# Mutating a nanobody against a ThiS family protein

The target is a ThiS family protein from Planctomycetaceae.

Target sequence: MPRVFIPPHVRRLVDGQKQIEVEGSTVEKLVSNLDAQYPGVREVLCLDGALKPGLAVAVDGSMSNRGLHQSVKQESEVHFLPAVGGG

Starting nanobody, numbered sequentially along the chain: QVQLQESGGGLVQAGGSLRLSCTYSGQTSDIDFMGWFRQAPGKERETVATILVAKGITQYADAVKGRFTISRDNAKDTVYLEMNSLKPEDTAVYYCASGLDPTDLSAYKNWGQGTQVTVSS

Predicted starting complex, target first:
Amino acid sequence: MPRVFIPPHVRRLVDGQKQIEVEGSTVEKLVSNLDAQYPGVREVLCLDGALKPGLAVAVDGSMSNRGLHQSVKQESEVHFLPAVGGG
Amino acid sequence: QVQLQESGGGLVQAGGSLRLSCTYSGQTSDIDFMGWFRQAPGKERETVATILVAKGITQYADAVKGRFTISRDNAKDTVYLEMNSLKPEDTAVYYCASGLDPTDLSAYKNWGQGTQVTVSS
């Protein structure tokens, strides 16, 4: 299962966990499955069907420009972090 | 509570280099996100570079890509900003910050006092 690293300000919604293994082949599916277990996670990470403005995702140490559509592998490490730079 | 102390600022000619240091102390066990910011007189504070400290994942503002490098030394509890090919428009007070809320980019909780960087032509 992919390993999702929980940002410090979201950890209250997931019982203080720093990382969670969760099923999903895209970032969107990971967020949906996290929200199913921990209600409120999608609302903190997403707005209008996309990652919130100013939020980015990195998969396996590389920043993604695909947001929720980013593919993940079974052993991927996924980080949510503040976005930097213009689009 | 985390305390941050910047150093390494100064006056440099255009094309020159500086390295800024940010030493952090206090309750540092959960510092995950740190960044460098700058503010020139009469302008809004802007993001320069950020790092996810535990994994070394970095991001840069477009204006500094290829010229600036953020890095960390966890043994010294220090984050660096190496600035090369400096330009007069890089003149600003540079701040180190930590304690980011990923859903609120204005929510950096801990800030240093700032260090002045002045780039002369």

All structures and binding effects here are computer predictions, not laboratory measurements.

## 1. Q59→M

The binder's Q59, in CDR2, lies against target M63, L81 and V84 and hydrogen bonds to the backbone of P82 and V84. Predicted affinity after Q59→M falls far below that of the running best, the starting design. No reliable bound structure emerges. Methionine is similar in size but lacks glutamine's amide, so lost hydrogen bonds are the likely cause.

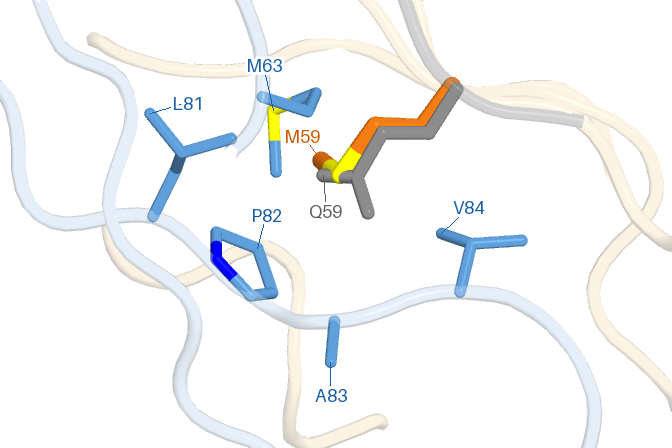
Q59→M overlaid on the earlier pose near target M63, L81, P82 and V84, with the old side chain gray, the new one orange and target residues blue. Here and below, any dashes link polar atoms that lie close in one sampled model; the text goes by what most predictions agree on, which may be fewer bonds.

## 2. Q59→W

Q59→W replaces the same hydrogen-bonding glutamine with a large aromatic group. The predicted verdict is a badly impaired binder, again without a dependable pose. Neither substitute reproduces the amide, which suggests that hydrophobic surface cannot make up for it.

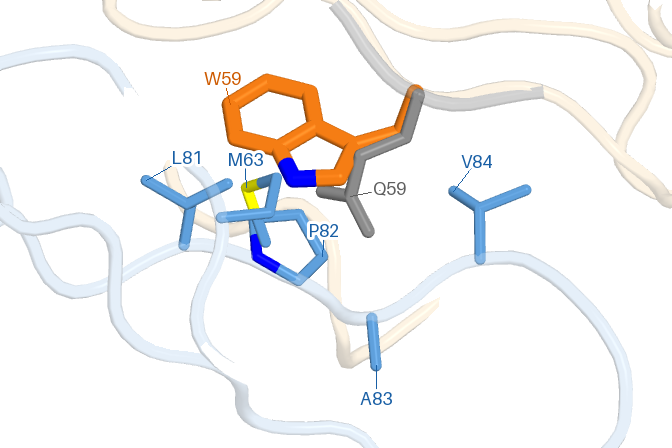
Q59→W overlaid on the earlier pose, beside target M63, L81, P82 and V84.

## 3. P102→S

The binder's P102, in CDR3, only grazes target H9. Modelled binding drops sharply after P102→S, and the variant's placement is uncertain. So light a contact hardly explains this, but proline restricts the backbone and may hold the loop in shape.

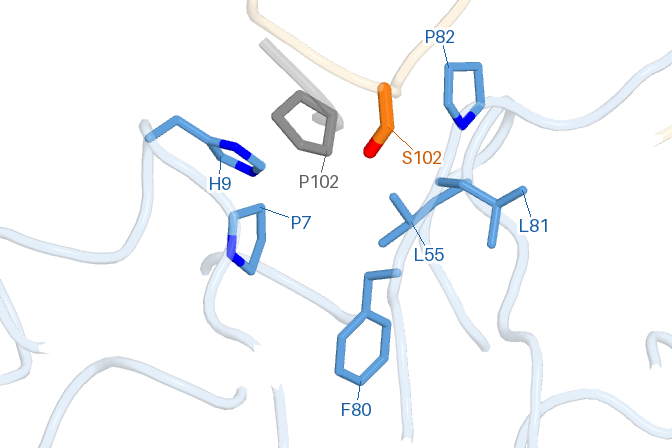
P102→S with target residues including P7, H9, L81 and P82.

## 4. F33→W

F33, in the binder's CDR1, rests on target L81 and P82. The F33→W variant is expected to lose much of its affinity. It has no trustworthy pose, perhaps because the larger indole ring cannot fit where the phenyl ring sits.

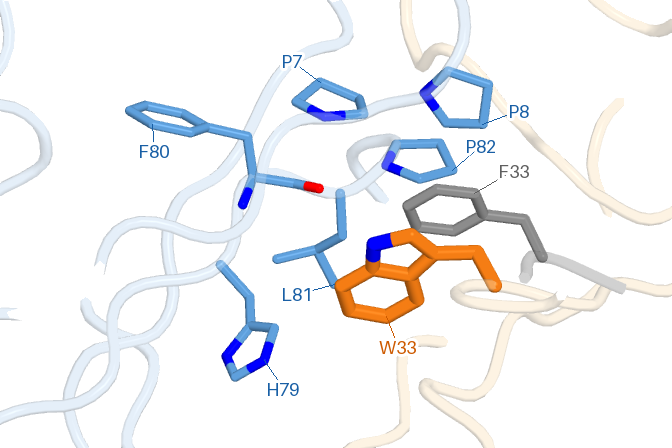
F33→W with target residues including P8, H79, L81 and P82.

## 5. D32→V

Next door, the binder's D32 brushes target P8 and R11. Computed affinity after D32→V is far below that of the running best, with no clear binding arrangement. Valine removes a negative charge near an arginine, which may matter even when direct contact is faint.

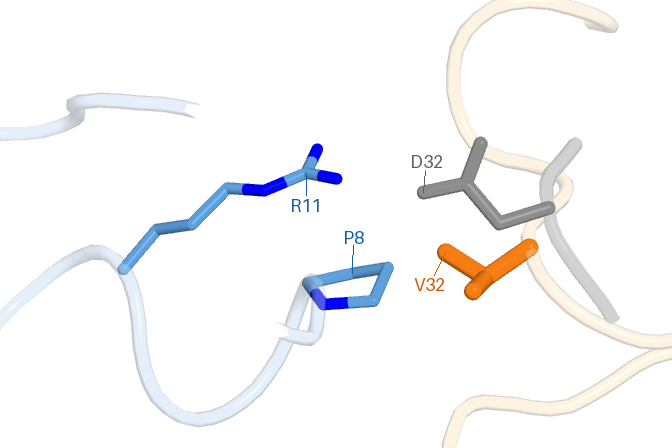
D32→V overlaid on the earlier pose, beside target P8 and R11.

## 6. D32→L

D32→L puts a longer hydrophobic side chain in place of that aspartate near target P8 and R11. The prediction is a much poorer binder that cannot be placed reliably. Leucine is close to aspartate in shape, so lost charge looks like the shared problem.

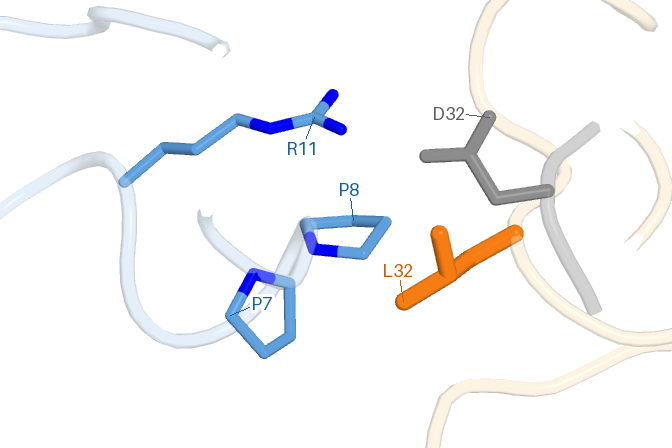
D32→L overlaid on the earlier pose, beside target P7, P8 and R11.

## 7. G99→S

The binder's G99, in CDR3, makes no lasting contact with the target. Predicted binding is reduced after G99→S, and the pose is unresolved. Contacts offer no explanation, though the loop may need glycine's small size or backbone freedom.

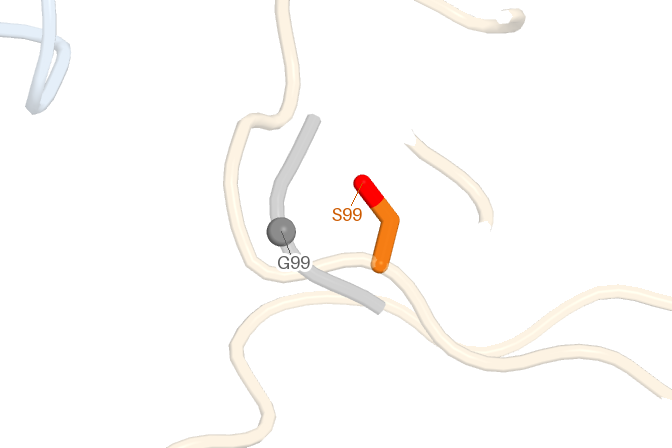
G99→S, with no target residue close enough to draw.

## 8. Y108→F

Y108, also in CDR3, has no consistent contact with the target either. The Y108→F variant, which drops a hydroxyl, is predicted to lose affinity. It yields no convincing pose, and the contacts do not reveal why.

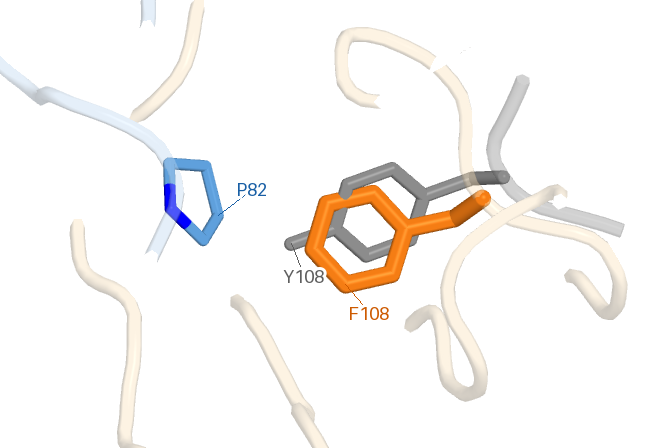
Y108→F overlaid on the earlier pose, with target P82.

## 9. K55→F

The binder's K55, in CDR2, forms a salt bridge with target E77 and leans on H79. Modelled affinity after K55→F rises above that of the running best, and the mutation is carried forward.

The salt bridge is gone, but F55 keeps the contact with H79 and adds target F5. An exposed salt bridge competes with water and often contributes little, so covering these rings with another ring is plausibly the better trade.

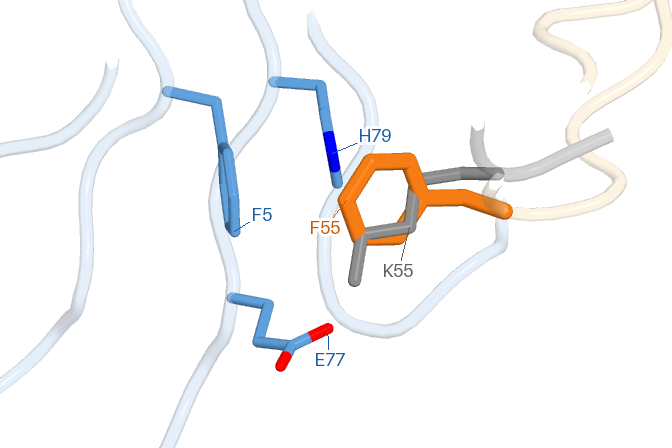
K55→F beside target F5, E77 and H79.

## 10. D30→S

The binder's D30, in CDR1, does not steadily touch the target. For D30→S, the computed verdict is an impaired binder. Serine makes no stable contact either, so any effect is probably indirect, perhaps through charge or loop shape.

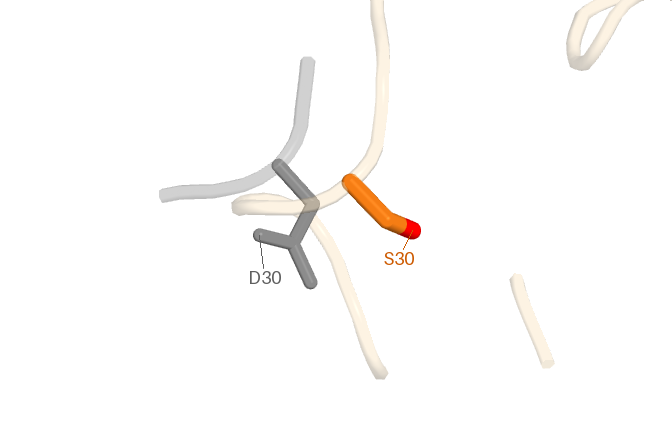
D30→S, with no target residue within drawing range.

## 11. F55→Y

F55→Y adds a hydroxyl to the binder ring lying against target F5 and H79. Binding is predicted to weaken.

Y55 keeps both partners, but contacts shift elsewhere. The binder's Q59, D101 and P102 pick up target A83, H9 and P82 respectively, while its L100 leaves P82 and its L105 leaves H9. The hydroxyl may nudge the binder into a less favorable seat.

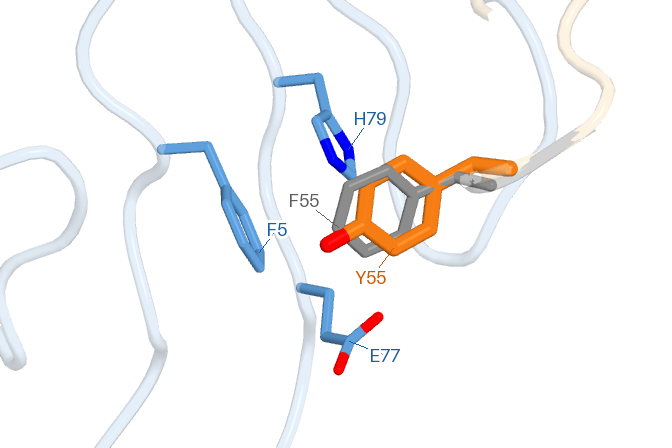
F55→Y beside target F5, E77 and H79.

## 12. Y108→F

Y108→F returns, now in the binder carrying F55, where Y108 still makes no regular target contact. This variant is expected to keep roughly the affinity of the running best and is not adopted. F108 also stays off the target. The earlier loss evidently does not carry over, so a mutation's effect may depend on the rest of the design.

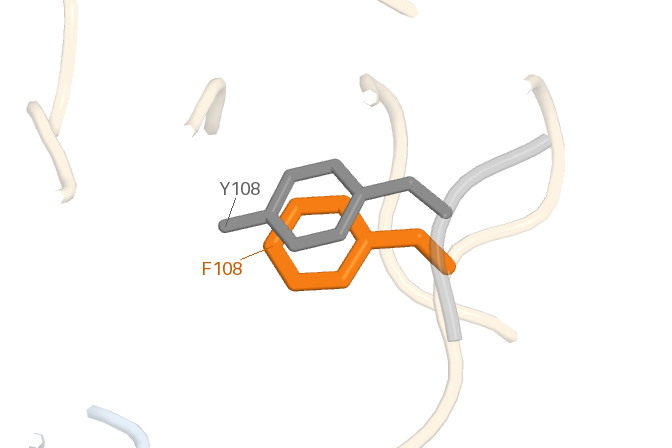
Y108→F, with no target residue near enough to show.

## 13. D32→E

In the running best, the binder's D32 now forms a salt bridge with target R11. Predicted affinity after D32→E is higher, and this variant becomes the running best.

E32 keeps the salt bridge, and its extra methylene may let it reach the arginine with less strain. Together with the earlier valine and leucine results, this points to a preference for negative charge here.

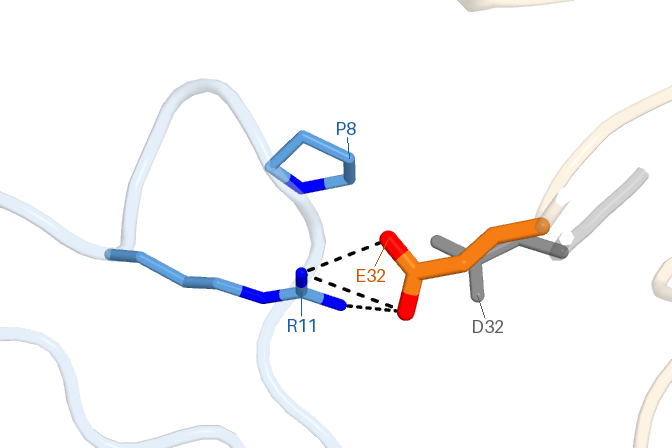
D32→E beside target P8 and R11.

## 14. F33→L

The binder's F33 now touches target P8 as well as L81 and P82. For F33→L, the modelled verdict is an improved binder, and the mutation is kept.

L33 retains only the contact with P82, so more contact is not always better. Given the result with tryptophan, space is probably tight here, and a smaller side chain may let neighboring residues settle.

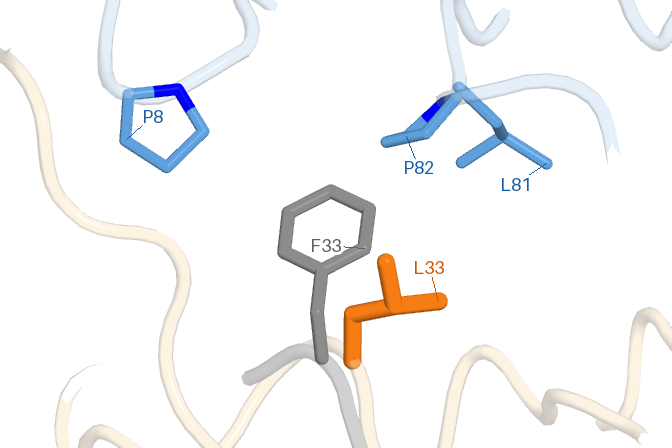
F33→L beside target P8, L81 and P82.

## 15. I57→T

The binder's I57, in CDR2, nestles against target A58, G61 and H79. Computed binding is greatly reduced after I57→T.

T57 hydrogen bonds to the backbone of target G61 and touches M63, but leaves A58 and H79. The binder's F55 also moves off target F5 and picks up D60, G61 and E77. The new hydrogen bond apparently cannot repay the disrupted hydrophobic packing.

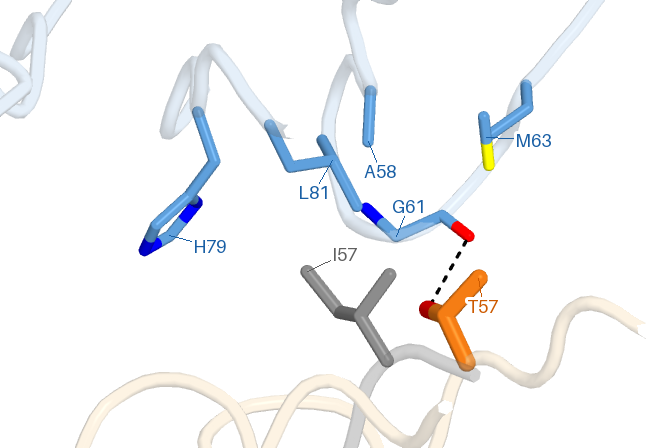
I57→T with target residues including A58, G61, M63 and H79.

## 16. F55→L

F55→L swaps the binder's ring against target F5 and H79 for a branched aliphatic group. The variant is predicted to lose a great deal of affinity, and no credible pose is found. Hydrophobicity alone seems insufficient. Leucine lacks phenylalanine's flat face, while tyrosine has that face but adds a hydroxyl that appears unwelcome.

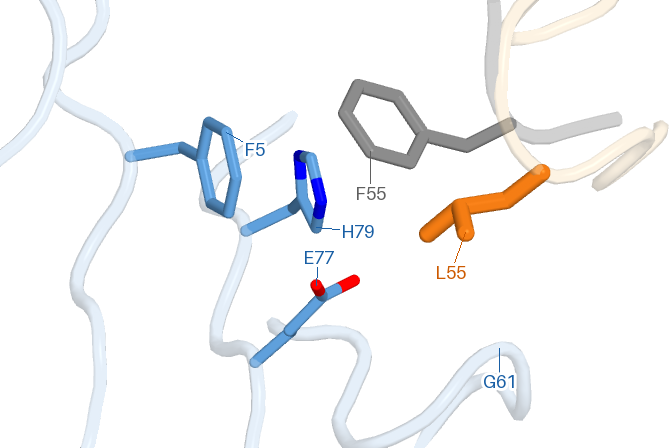
F55→L beside target F5, G61, E77 and H79.

## 17. I57→L

I57→L replaces the binder's isoleucine at target A58, G61 and H79 with its isomer. Expected affinity lands far below that of the running best.

L57 touches only target M63. Threonine shares isoleucine's branch point and leucine its size, yet both lose A58 and H79, suggesting that this spot needs shape and hydrophobic bulk together.

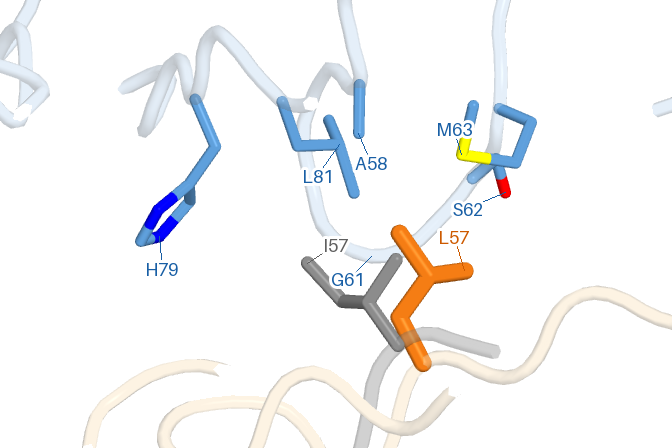
I57→L with target residues including A58, G61, M63 and H79.

## 18. L105→I

The binder's L105, in CDR3, sits against target H9. For L105→I, the predicted verdict is a severely impaired binder.

I105 has no lasting target contact, and the binder's L100 also loses target P82. Branching closer to the backbone may shorten the side chain's reach and shift the loop.

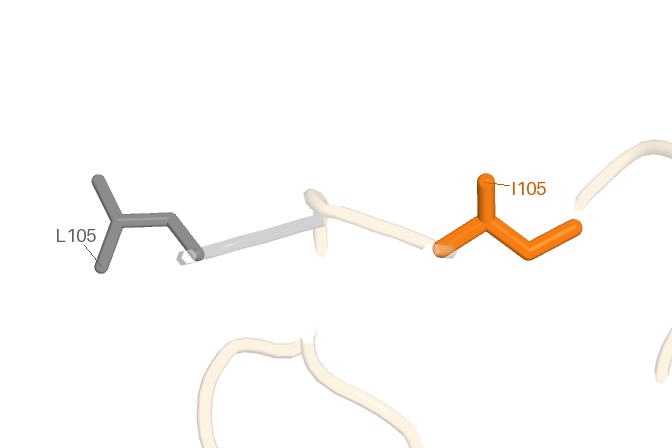
L105→I with the old binder overlaid on the new pose and no target residue close enough to draw.

## What this target wants

The best design comes from variant 14 and carries D32→E, F33→L and K55→F. It is predicted to bind far better than the start, though its modelled interface is only moderately certain.

Final sequence: QVQLQESGGGLVQAGGSLRLSCTYSGQTSDIELMGWFRQAPGKERETVATILVAFGITQYADAVKGRFTISRDNAKDTVYLEMNSLKPEDTAVYYCASGLDPTDLSAYKNWGQGTQVTVSS

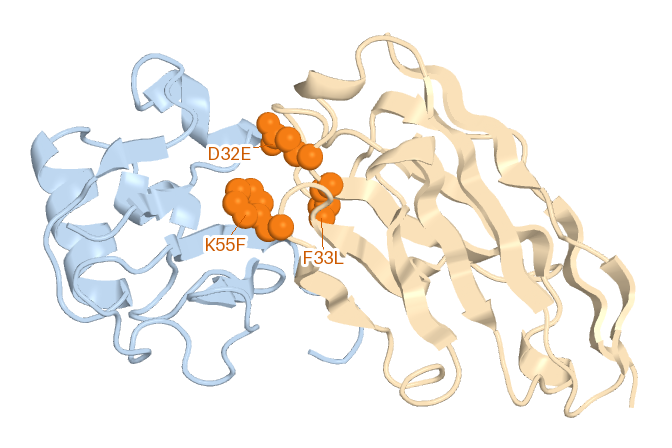
The final complex, with the target pale blue, the binder pale orange and side chains that differ from the start as orange spheres.

The predictions favor a CDR2 with phenylalanine at 55 against target F5 and H79, isoleucine at 57 against A58, G61 and H79, and glutamine at 59 bonding to the backbone of P82 and V84. In CDR1, they favor an acid at 32, preferably glutamate, facing target R11, and a modest hydrophobic residue such as leucine at 33, on P82.

In CDR3, they favor keeping G99, P102 against target P8, and L105 against target H9. Other binder residues contribute contacts but remain untested: T47 and T50 with target V84, L52 with H79 and L81, D62 with G86, and L100 with P82.

The predictions argue against hydrophobic replacements at binder positions 32 and 59, extra bulk at 33, and serine at 30. They also discourage seemingly conservative swaps at 55, 57 and 105, where exact shape appears to matter.